The target is large ribosomal subunit protein mL53.

Target sequence: MAAALARLGLRPVKQVRVQFCPFEKNVESTRTFLQTVSSEKVRSTNLNCSVIADVRHDGSEPCVDVLFGDGHRLIMRGAHLTALEMLTAFASHIRARDAAGSGDKPGADTGR

Starting minibinder sequence: PSNEEIVERQLAELRASLEAMMHAKLAEKAREEGASPEELAALEAEYRRLIDDFIRLFRPRLTFKAKNGANFELKLPEVQ

Modelled complex:
């Protein structure tokens, strides 16, 4: 079931920087994360969100660095995380901010 | 220049940068890890498949940026 990931929206996201050294080990999940969040479908949800593919050659570990509109940052070290784990965490942080900021009236909260 | 020419120029730059990184990495593997010629050949084939995959990944993203002004940035390191 990929329904939650299929609705990945970047509305509360200001910037996503995906950093990796392409020929190092343990970068596949980070590359997959980049592929997902940079897709036309996902980017169309917020064209003002800056997506940066930061390709390195310095041996640094893969990293995903997300800046949200509220100033919070989510940093995920991709060397030990699967793409699904990172996307799930990312989606969870997005949903929390959508509920607090733009989705101010969740249906369950109204008590009907 | 057309959006297609801009995108193909960016992809050519990406390919050149990735190939330079690949060659530097292979030289390190040969020097530091004592990889056999057979191991190095297998790594190069794998890395070239990765390069092809990156070109295939980035073409539509750069095309979308060129058409829509979307905020997508590709940062490449300096490789000698």
């Amino acid at each position: 079931m990929a329904a939650a990931l299929a609705r990945l929206g970047l509305r509360p996201v200001k910037q996503v920087r995906v950093q990796f050294c392409p020929f190092e080990k343990n970068v596949e999940s980070t590359r997959t994360f980049l592929q997902t969040v940079s897709s036309e479908k996902v980017r169309s949800t917020n064209l003002n969100c800056s997506v940066i593919a930061d390709v390195r050659h310095d041996g640094s570990e893969p990293c995903v660095d997300v800046l949200f509109g509220d100033g919070h940052r989510l940093i995920m070290r991709g060397a030990h995380l699967t793409a699904l784990e990172m996307l799930t965490a990312f989606a969870s942080h997005i949903r929390a901010r959508d509920a607090a900021g733009s989705g101010d009236k969740p249906g369950a909260d109204t008590g009907r | 220049p057309s959006n297609e020419e801009i995108v193909e120029r960016q992809l050519a730059e990406l390919r050149a940068s990735l190939e330079a990184m690949m060659h530097a990495k292979l030289a390190e593997k040969a020097r530091e890890e004592g990889a056999s010629p057979e191991e190095l050949a297998a790594l190069e084939a794998e890395y070239r498949r990765l390069i092809d995959d990156f070109i295939r990944l980035f073409r539509p993203r750069l095309t979308f940026k060129a058409k829509n002004g979307a905020n997508f940035e590709l940062k490449l390191p300096e490789v000698q």

Every structure and binding outcome here is computed, and none has been measured.

Say we put M21H into the binder: gain, loss, or no real change in binding? A predicted loss. The methionine, in the binder's first helix, rests against target F23, V55 and H57. Histidine keeps F23 and H57 but lets go of V55, which suggests that a flexible, nonpolar chain fills this space better than a polar ring.

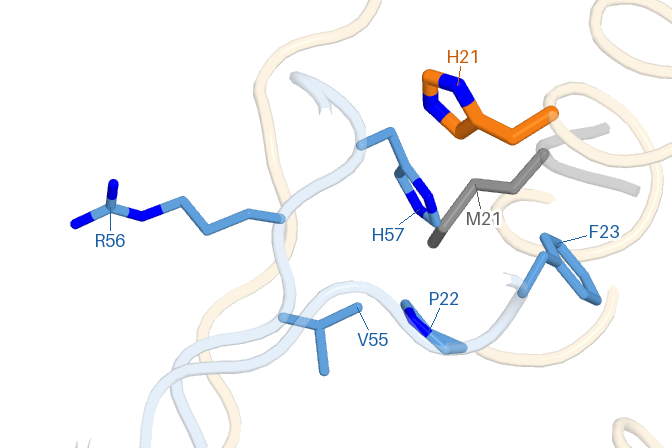
M21H near target P22, F23, V55 and H57, with the old side chain gray, the new one orange and target residues blue. Only one of the repeated predictions is pictured each time, with dashes for its possible hydrogen bonds; some don't hold up in repeat predictions, and the text doesn't count them.

What's the verdict on E73R? Neutral, with predicted binding unchanged, so E73 stays. This residue in the binder's strand pairs with target V51 and A53 through backbone hydrogen bonds, and arginine does the same. Those bonds need no particular side chain, which probably explains why the charge can be reversed.

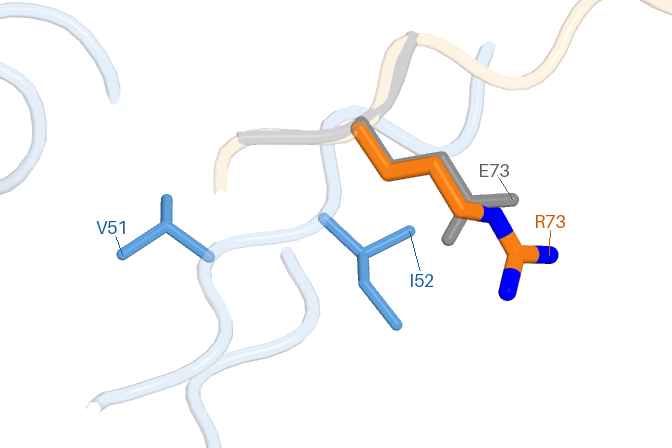
E73R beside target V51 and I52.

N71Y: keep or toss? Toss; predicted binding worsens. In the loop before the binder's strand, asparagine hydrogen-bonds to the backbone of target N48. Tyrosine merely touches N48, though the pairing with target V51 survives, and a backbone hydrogen bond to target R43 passes from binder R61 to Y71. The bulky ring may sit awkwardly against this target loop.

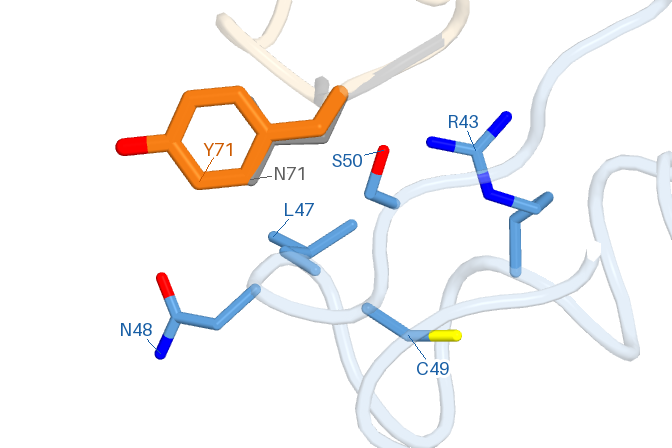
N71Y with target R43, N48 and S50.

Suppose we make F72G/K75Y. Does binding rise, fall or hold? It is predicted to fall sharply. Binder F72 lies against target S38, R43 and V51, which glycine can hardly fill in for. Binder Y75 keeps the lysine's backbone bonds and its contact with target I52, and adds D54. The missing phenyl ring is the likelier cause, though the mutations come together.

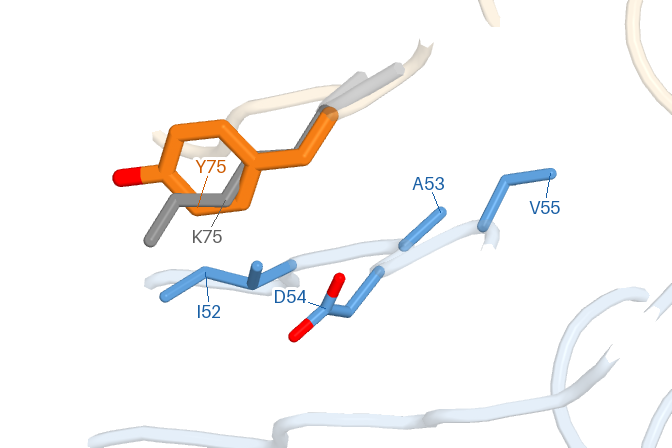
K75Y alongside target I52, A53, D54 and V55.

How should we judge R61P/N71G? Strongly unfavourable, with much weaker binding expected. Binder R61, in the second helix, hydrogen-bonds to target Q35 and S38, while binder N71 holds the target around N48. The variant cannot be placed reliably, so its contacts are unknown. Proline may distort the helix and glycine may loosen the loop.

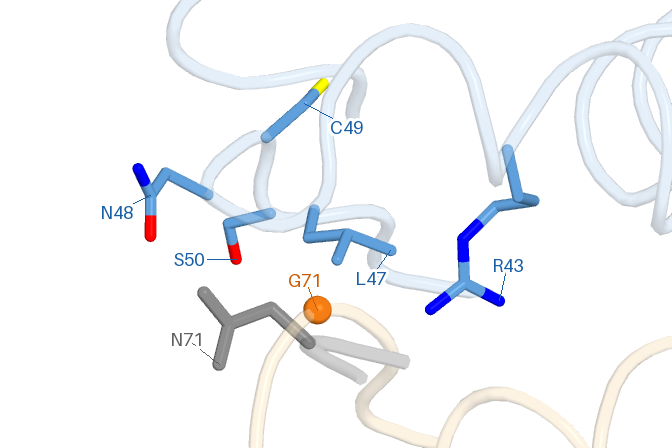
N71G near target R43, N48 and S50.

Would you keep L76Y/P77D? Toss it; modelled binding weakens. In the binder's tail, L76 touches target V55, and P77 lies along V55, R56 and H57. Tyrosine only grazes V55. Aspartate gains a backbone bond to V55 but loses R56 and brings its negative charge near target D58. Poorer packing and repulsion could both contribute.

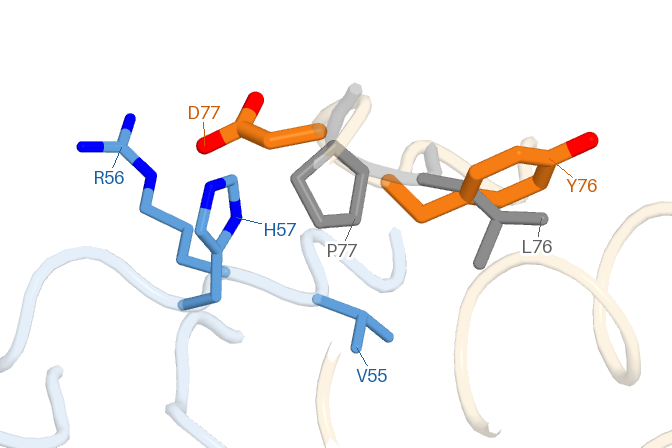
L76Y/P77D with target V55, R56 and H57.

Say we introduce L18I: gain, loss, or no real change? A computed loss. Leucine in the binder's first helix reaches both target P22 and F23, whereas isoleucine reaches only F23. The two are equal in size and similarly greasy, so the position of the branch seems to matter.

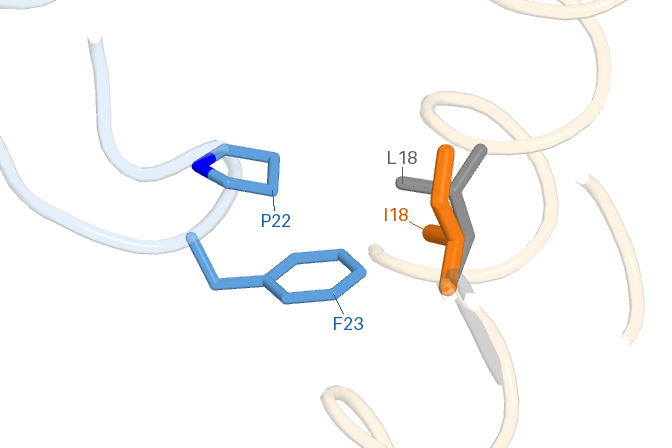
L18I beside target P22 and F23.

What's the verdict on F72H? Very unfavourable, with far weaker predicted binding. Histidine on the binder's strand retains target R43 but loses S38 and V51, and binder F54 shifts from target P22 and R31 toward V55. A ring alone is apparently not enough, and this site seems to need a large nonpolar one.

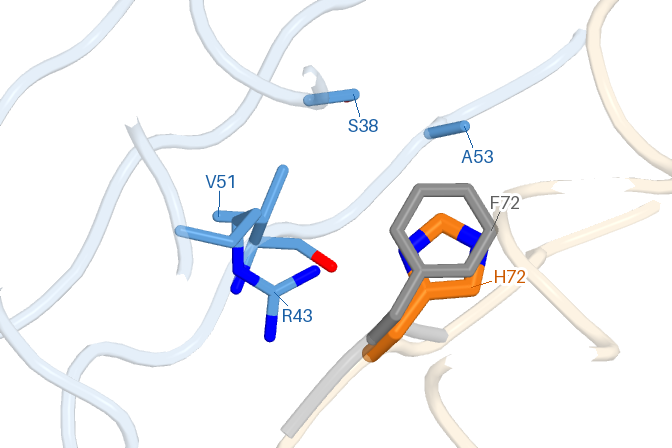
F72H among target S38, R43, V51 and A53.

Y47V/P77L: keep or toss? Toss; predicted binding drops steeply. Valine in the binder's second helix still touches target F23, although binder M22 no longer does. Leucine gains a backbone bond to target V55 but gives up proline's snug fit along V55, R56 and H57. Either site, or both, could be responsible.

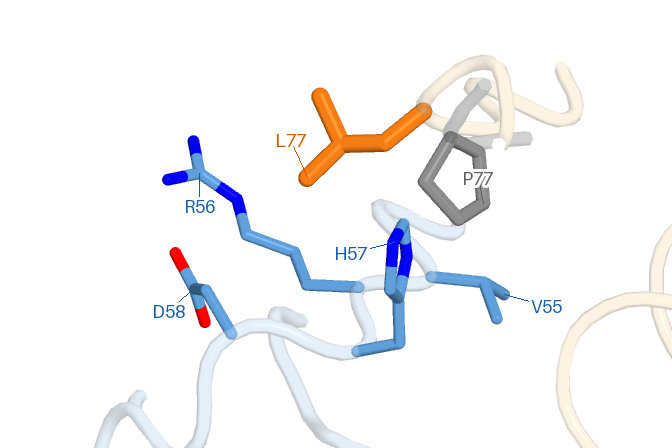
P77L near target V55, R56, H57 and D58.

If we make I51Q, does binding rise, fall or hold? It is predicted to rise, and this candidate becomes the running best. Isoleucine in the binder's second helix leans on target F23, while glutamine scarcely reaches it. No new interaction appears, so the contacts do not explain the gain.

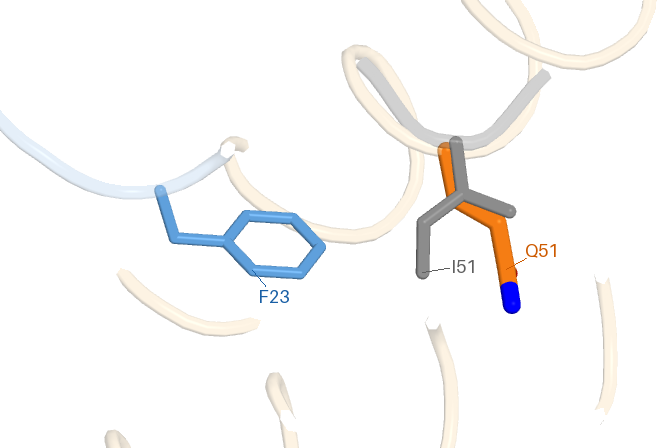
I51Q beside target F23.

With Q51 in place, what do we make of P77D? Unfavourable, with weaker binding expected. Aspartate forms a salt bridge with target R56 and hydrogen bonds to the backbones of V55 and H57. But it loses proline's packing against V55 and H57, and sits near the like-charged target D58. The new polar bonds apparently fail to repay those costs.

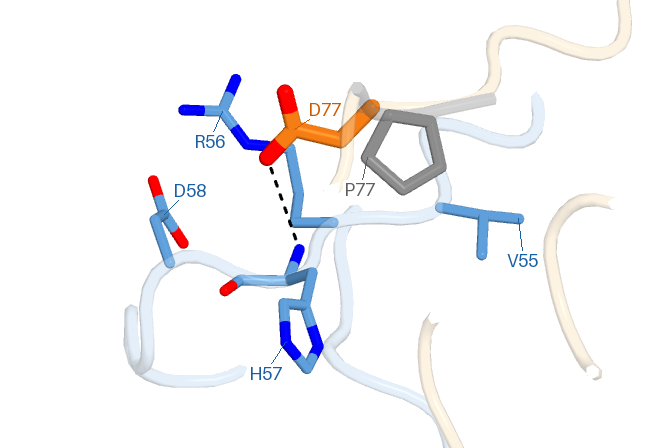
P77D with target V55, R56, H57 and D58.

Do we keep M21K/V79T or toss it? Toss; computed binding worsens. In the running best, binder M21 touches target P22, F23, V55 and H57, and binder V79 in the tail also meets H57. Lysine hydrogen-bonds to the H57 backbone but loses P22 and V55, while threonine makes no lasting contact. This echoes M21H, though the tail mutation may share the blame.

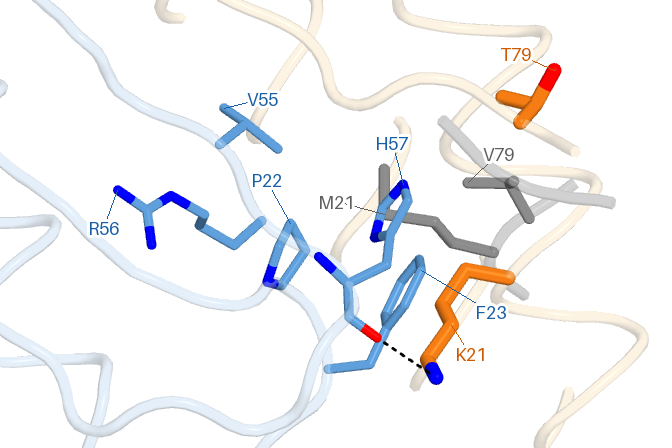
M21K/V79T near target P22, F23, V55 and H57.

Say we build in F54Y/F64N: gain, loss, or no real change? A predicted gain, and both second-helix mutations join the running best. Tyrosine keeps the ring's contacts with target F20, P22 and R31, and adds hydrogen bonds to R31 and the P22 backbone. Asparagine largely withdraws from target E40, R43 and L47. Adding bonds without sacrificing packing makes Y54 an attractive explanation, but neither mutation is tested alone.

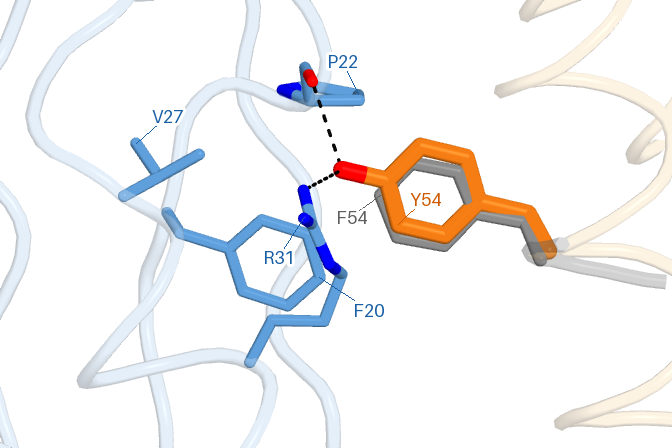
F54Y among target F20, P22, V27 and R31.

What's the verdict on Y47E/K75T? Heavily unfavourable, with much weaker modelled binding. Binder Y47 helps surround target F23, and binder K75 lies across target I52 while pairing with A53 and V55. No dependable arrangement emerges for the variant. We can only guess that a charge beside F23, or a shorter chain over I52, removes useful packing.

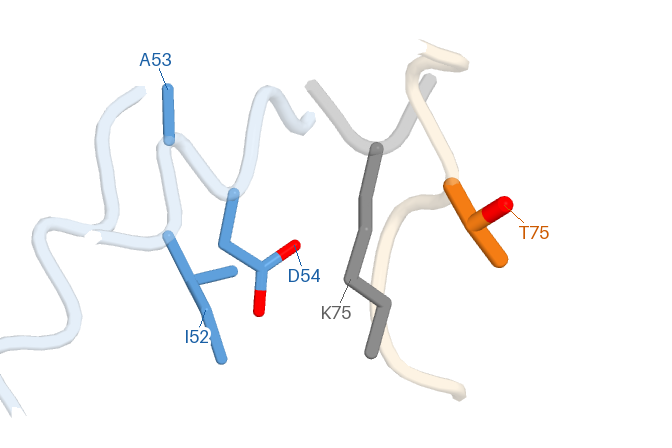
K75T near target I52, A53 and D54, with the variant overlaid on the earlier design's pose.

L18I/N64D: keep or toss? Toss; binding is predicted to weaken. Aspartate turns a glancing contact with target R43 into a salt bridge, but isoleucine again loses target P22. Since L18I was unfavourable alone, it plausibly outweighs whatever the salt bridge offers.

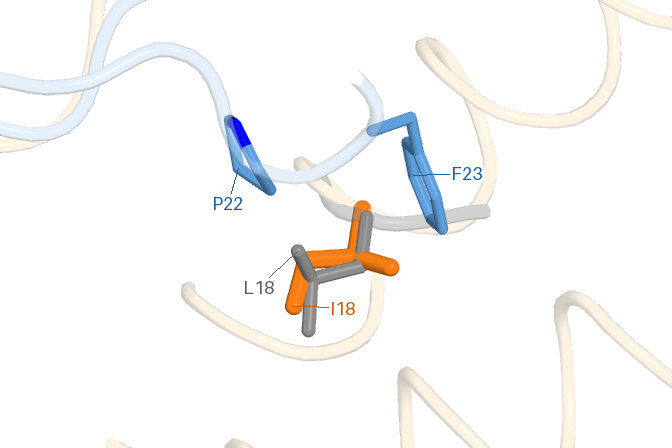
L18I against target P22 and F23.

Suppose we try R61I. Does binding rise, fall or hold? It rises in the prediction, giving a new running best. Isoleucine gives up arginine's hydrogen bonds to target Q35 and S38 but stays against S38. Elsewhere, binder K25 gains target F23 and H57, and contacts shift around binder N71 and F72. A compact nonpolar chain may settle against this target helix more easily than a long, charged one.

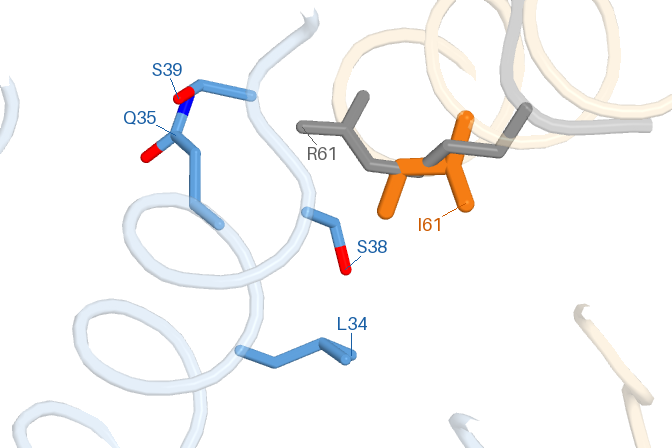
R61I beside target L34, Q35, S38 and S39.

How should we judge L50E? Neutral; expected binding is about the same, and L50 stays. Glutamate in the binder's second helix still touches target F23, and adds a hydrogen bond to its backbone and a salt bridge with target R31. Meanwhile binder Y54 loses its bond to target P22. That loss, with the cost of drawing a charge out of water, may cancel the additions.

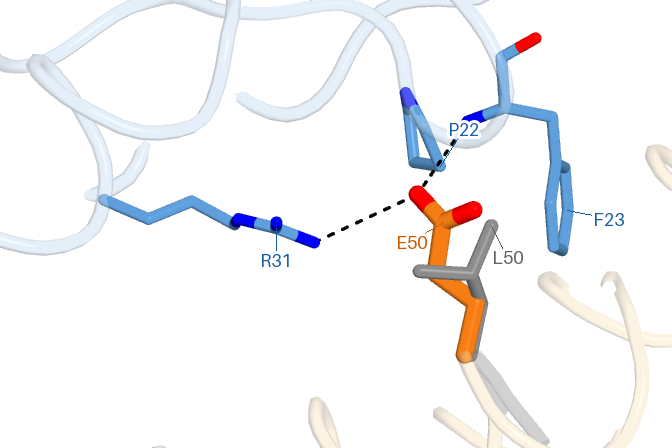
L50E with target P22, F23 and R31.

Would you keep F72I/L76E? Toss it; predicted binding is far worse. Binder F72 now rests on target V51 and A53, and isoleucine leaves both for R43. Glutamate hardly reaches target V55, which binder M21 also loses. Both mutations appear to uncover the target's nonpolar strand, and their shares cannot be separated.

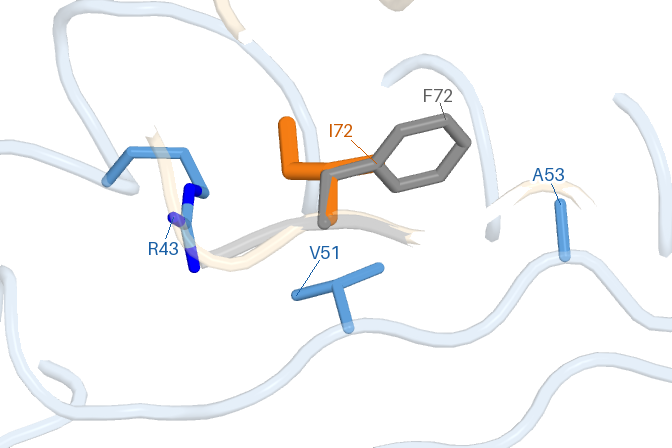
F72I near target R43, V51 and A53.

Say we introduce N71Q: gain, loss, or no real change? No real change is predicted, so N71 stays. Glutamine preserves the binder loop's backbone bonds to target R43, L47 and V51, and still touches N48 and S50. The side-chain bond to N48 disappears without evident cost, suggesting that tyrosine's trouble here lay more in its bulk than in losing that bond.

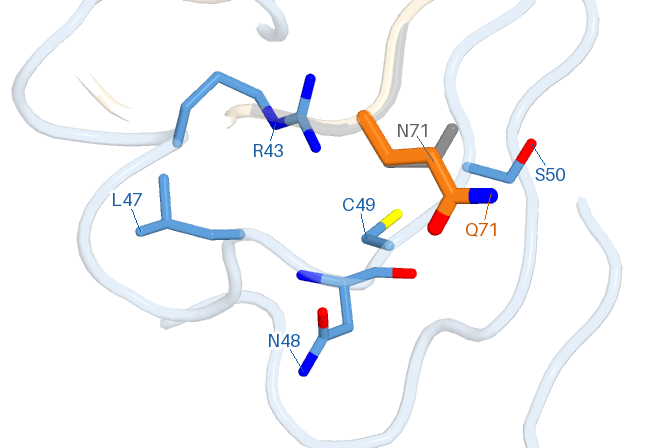
N71Q with target R43, L47, N48 and S50.

The best design overall carries I51Q/F54Y/R61I/F64N. It is predicted to bind far better than the start, with a confidently modelled interface.

Final sequence: PSNEEIVERQLAELRASLEAMMHAKLAEKAREEGASPEELAALEAEYRRLQDDYIRLFRPILTNKAKNGANFELKLPEVQ

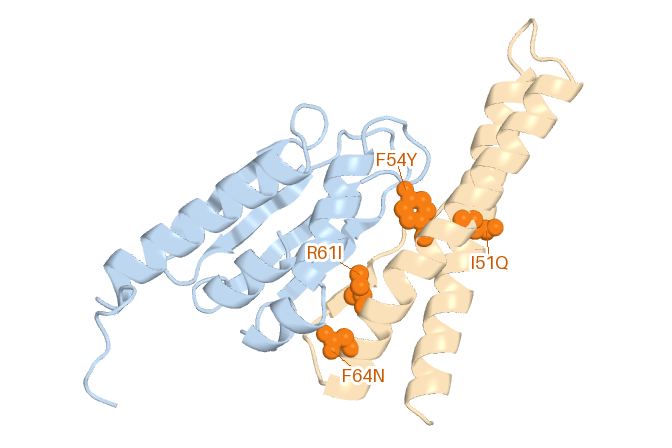
The whole final complex, with the target pale blue, the binder pale orange and side chains that differ from the start as orange spheres.

So what does this target want from a binder? The predictions favour a largely nonpolar cradle around target P22 and F23, built from binder L18, M21, M22, Y47 and L50, with leucine's shape at 18 and methionine's reach at 21. Nearby, binder position 51 does better with glutamine. Along the second helix they favour isoleucine at 61, and a tyrosine at 54 that both packs and hydrogen-bonds, tested only together with asparagine at 64.

They also favour backbone pairing with target V51, A53 and V55, covered by binder F72, L76 and P77: a large nonpolar ring, an aliphatic chain and a close-fitting proline. Binder position 73 tolerates either charge, and 71 accepts either amide side chain.

The things to avoid in the binder are a small or polar residue at 72, a polar one at 21, a bulky ring at 71 and an acid at 77, near target D58. In these predictions, a new hydrogen bond or salt bridge seldom makes up for lost nonpolar packing.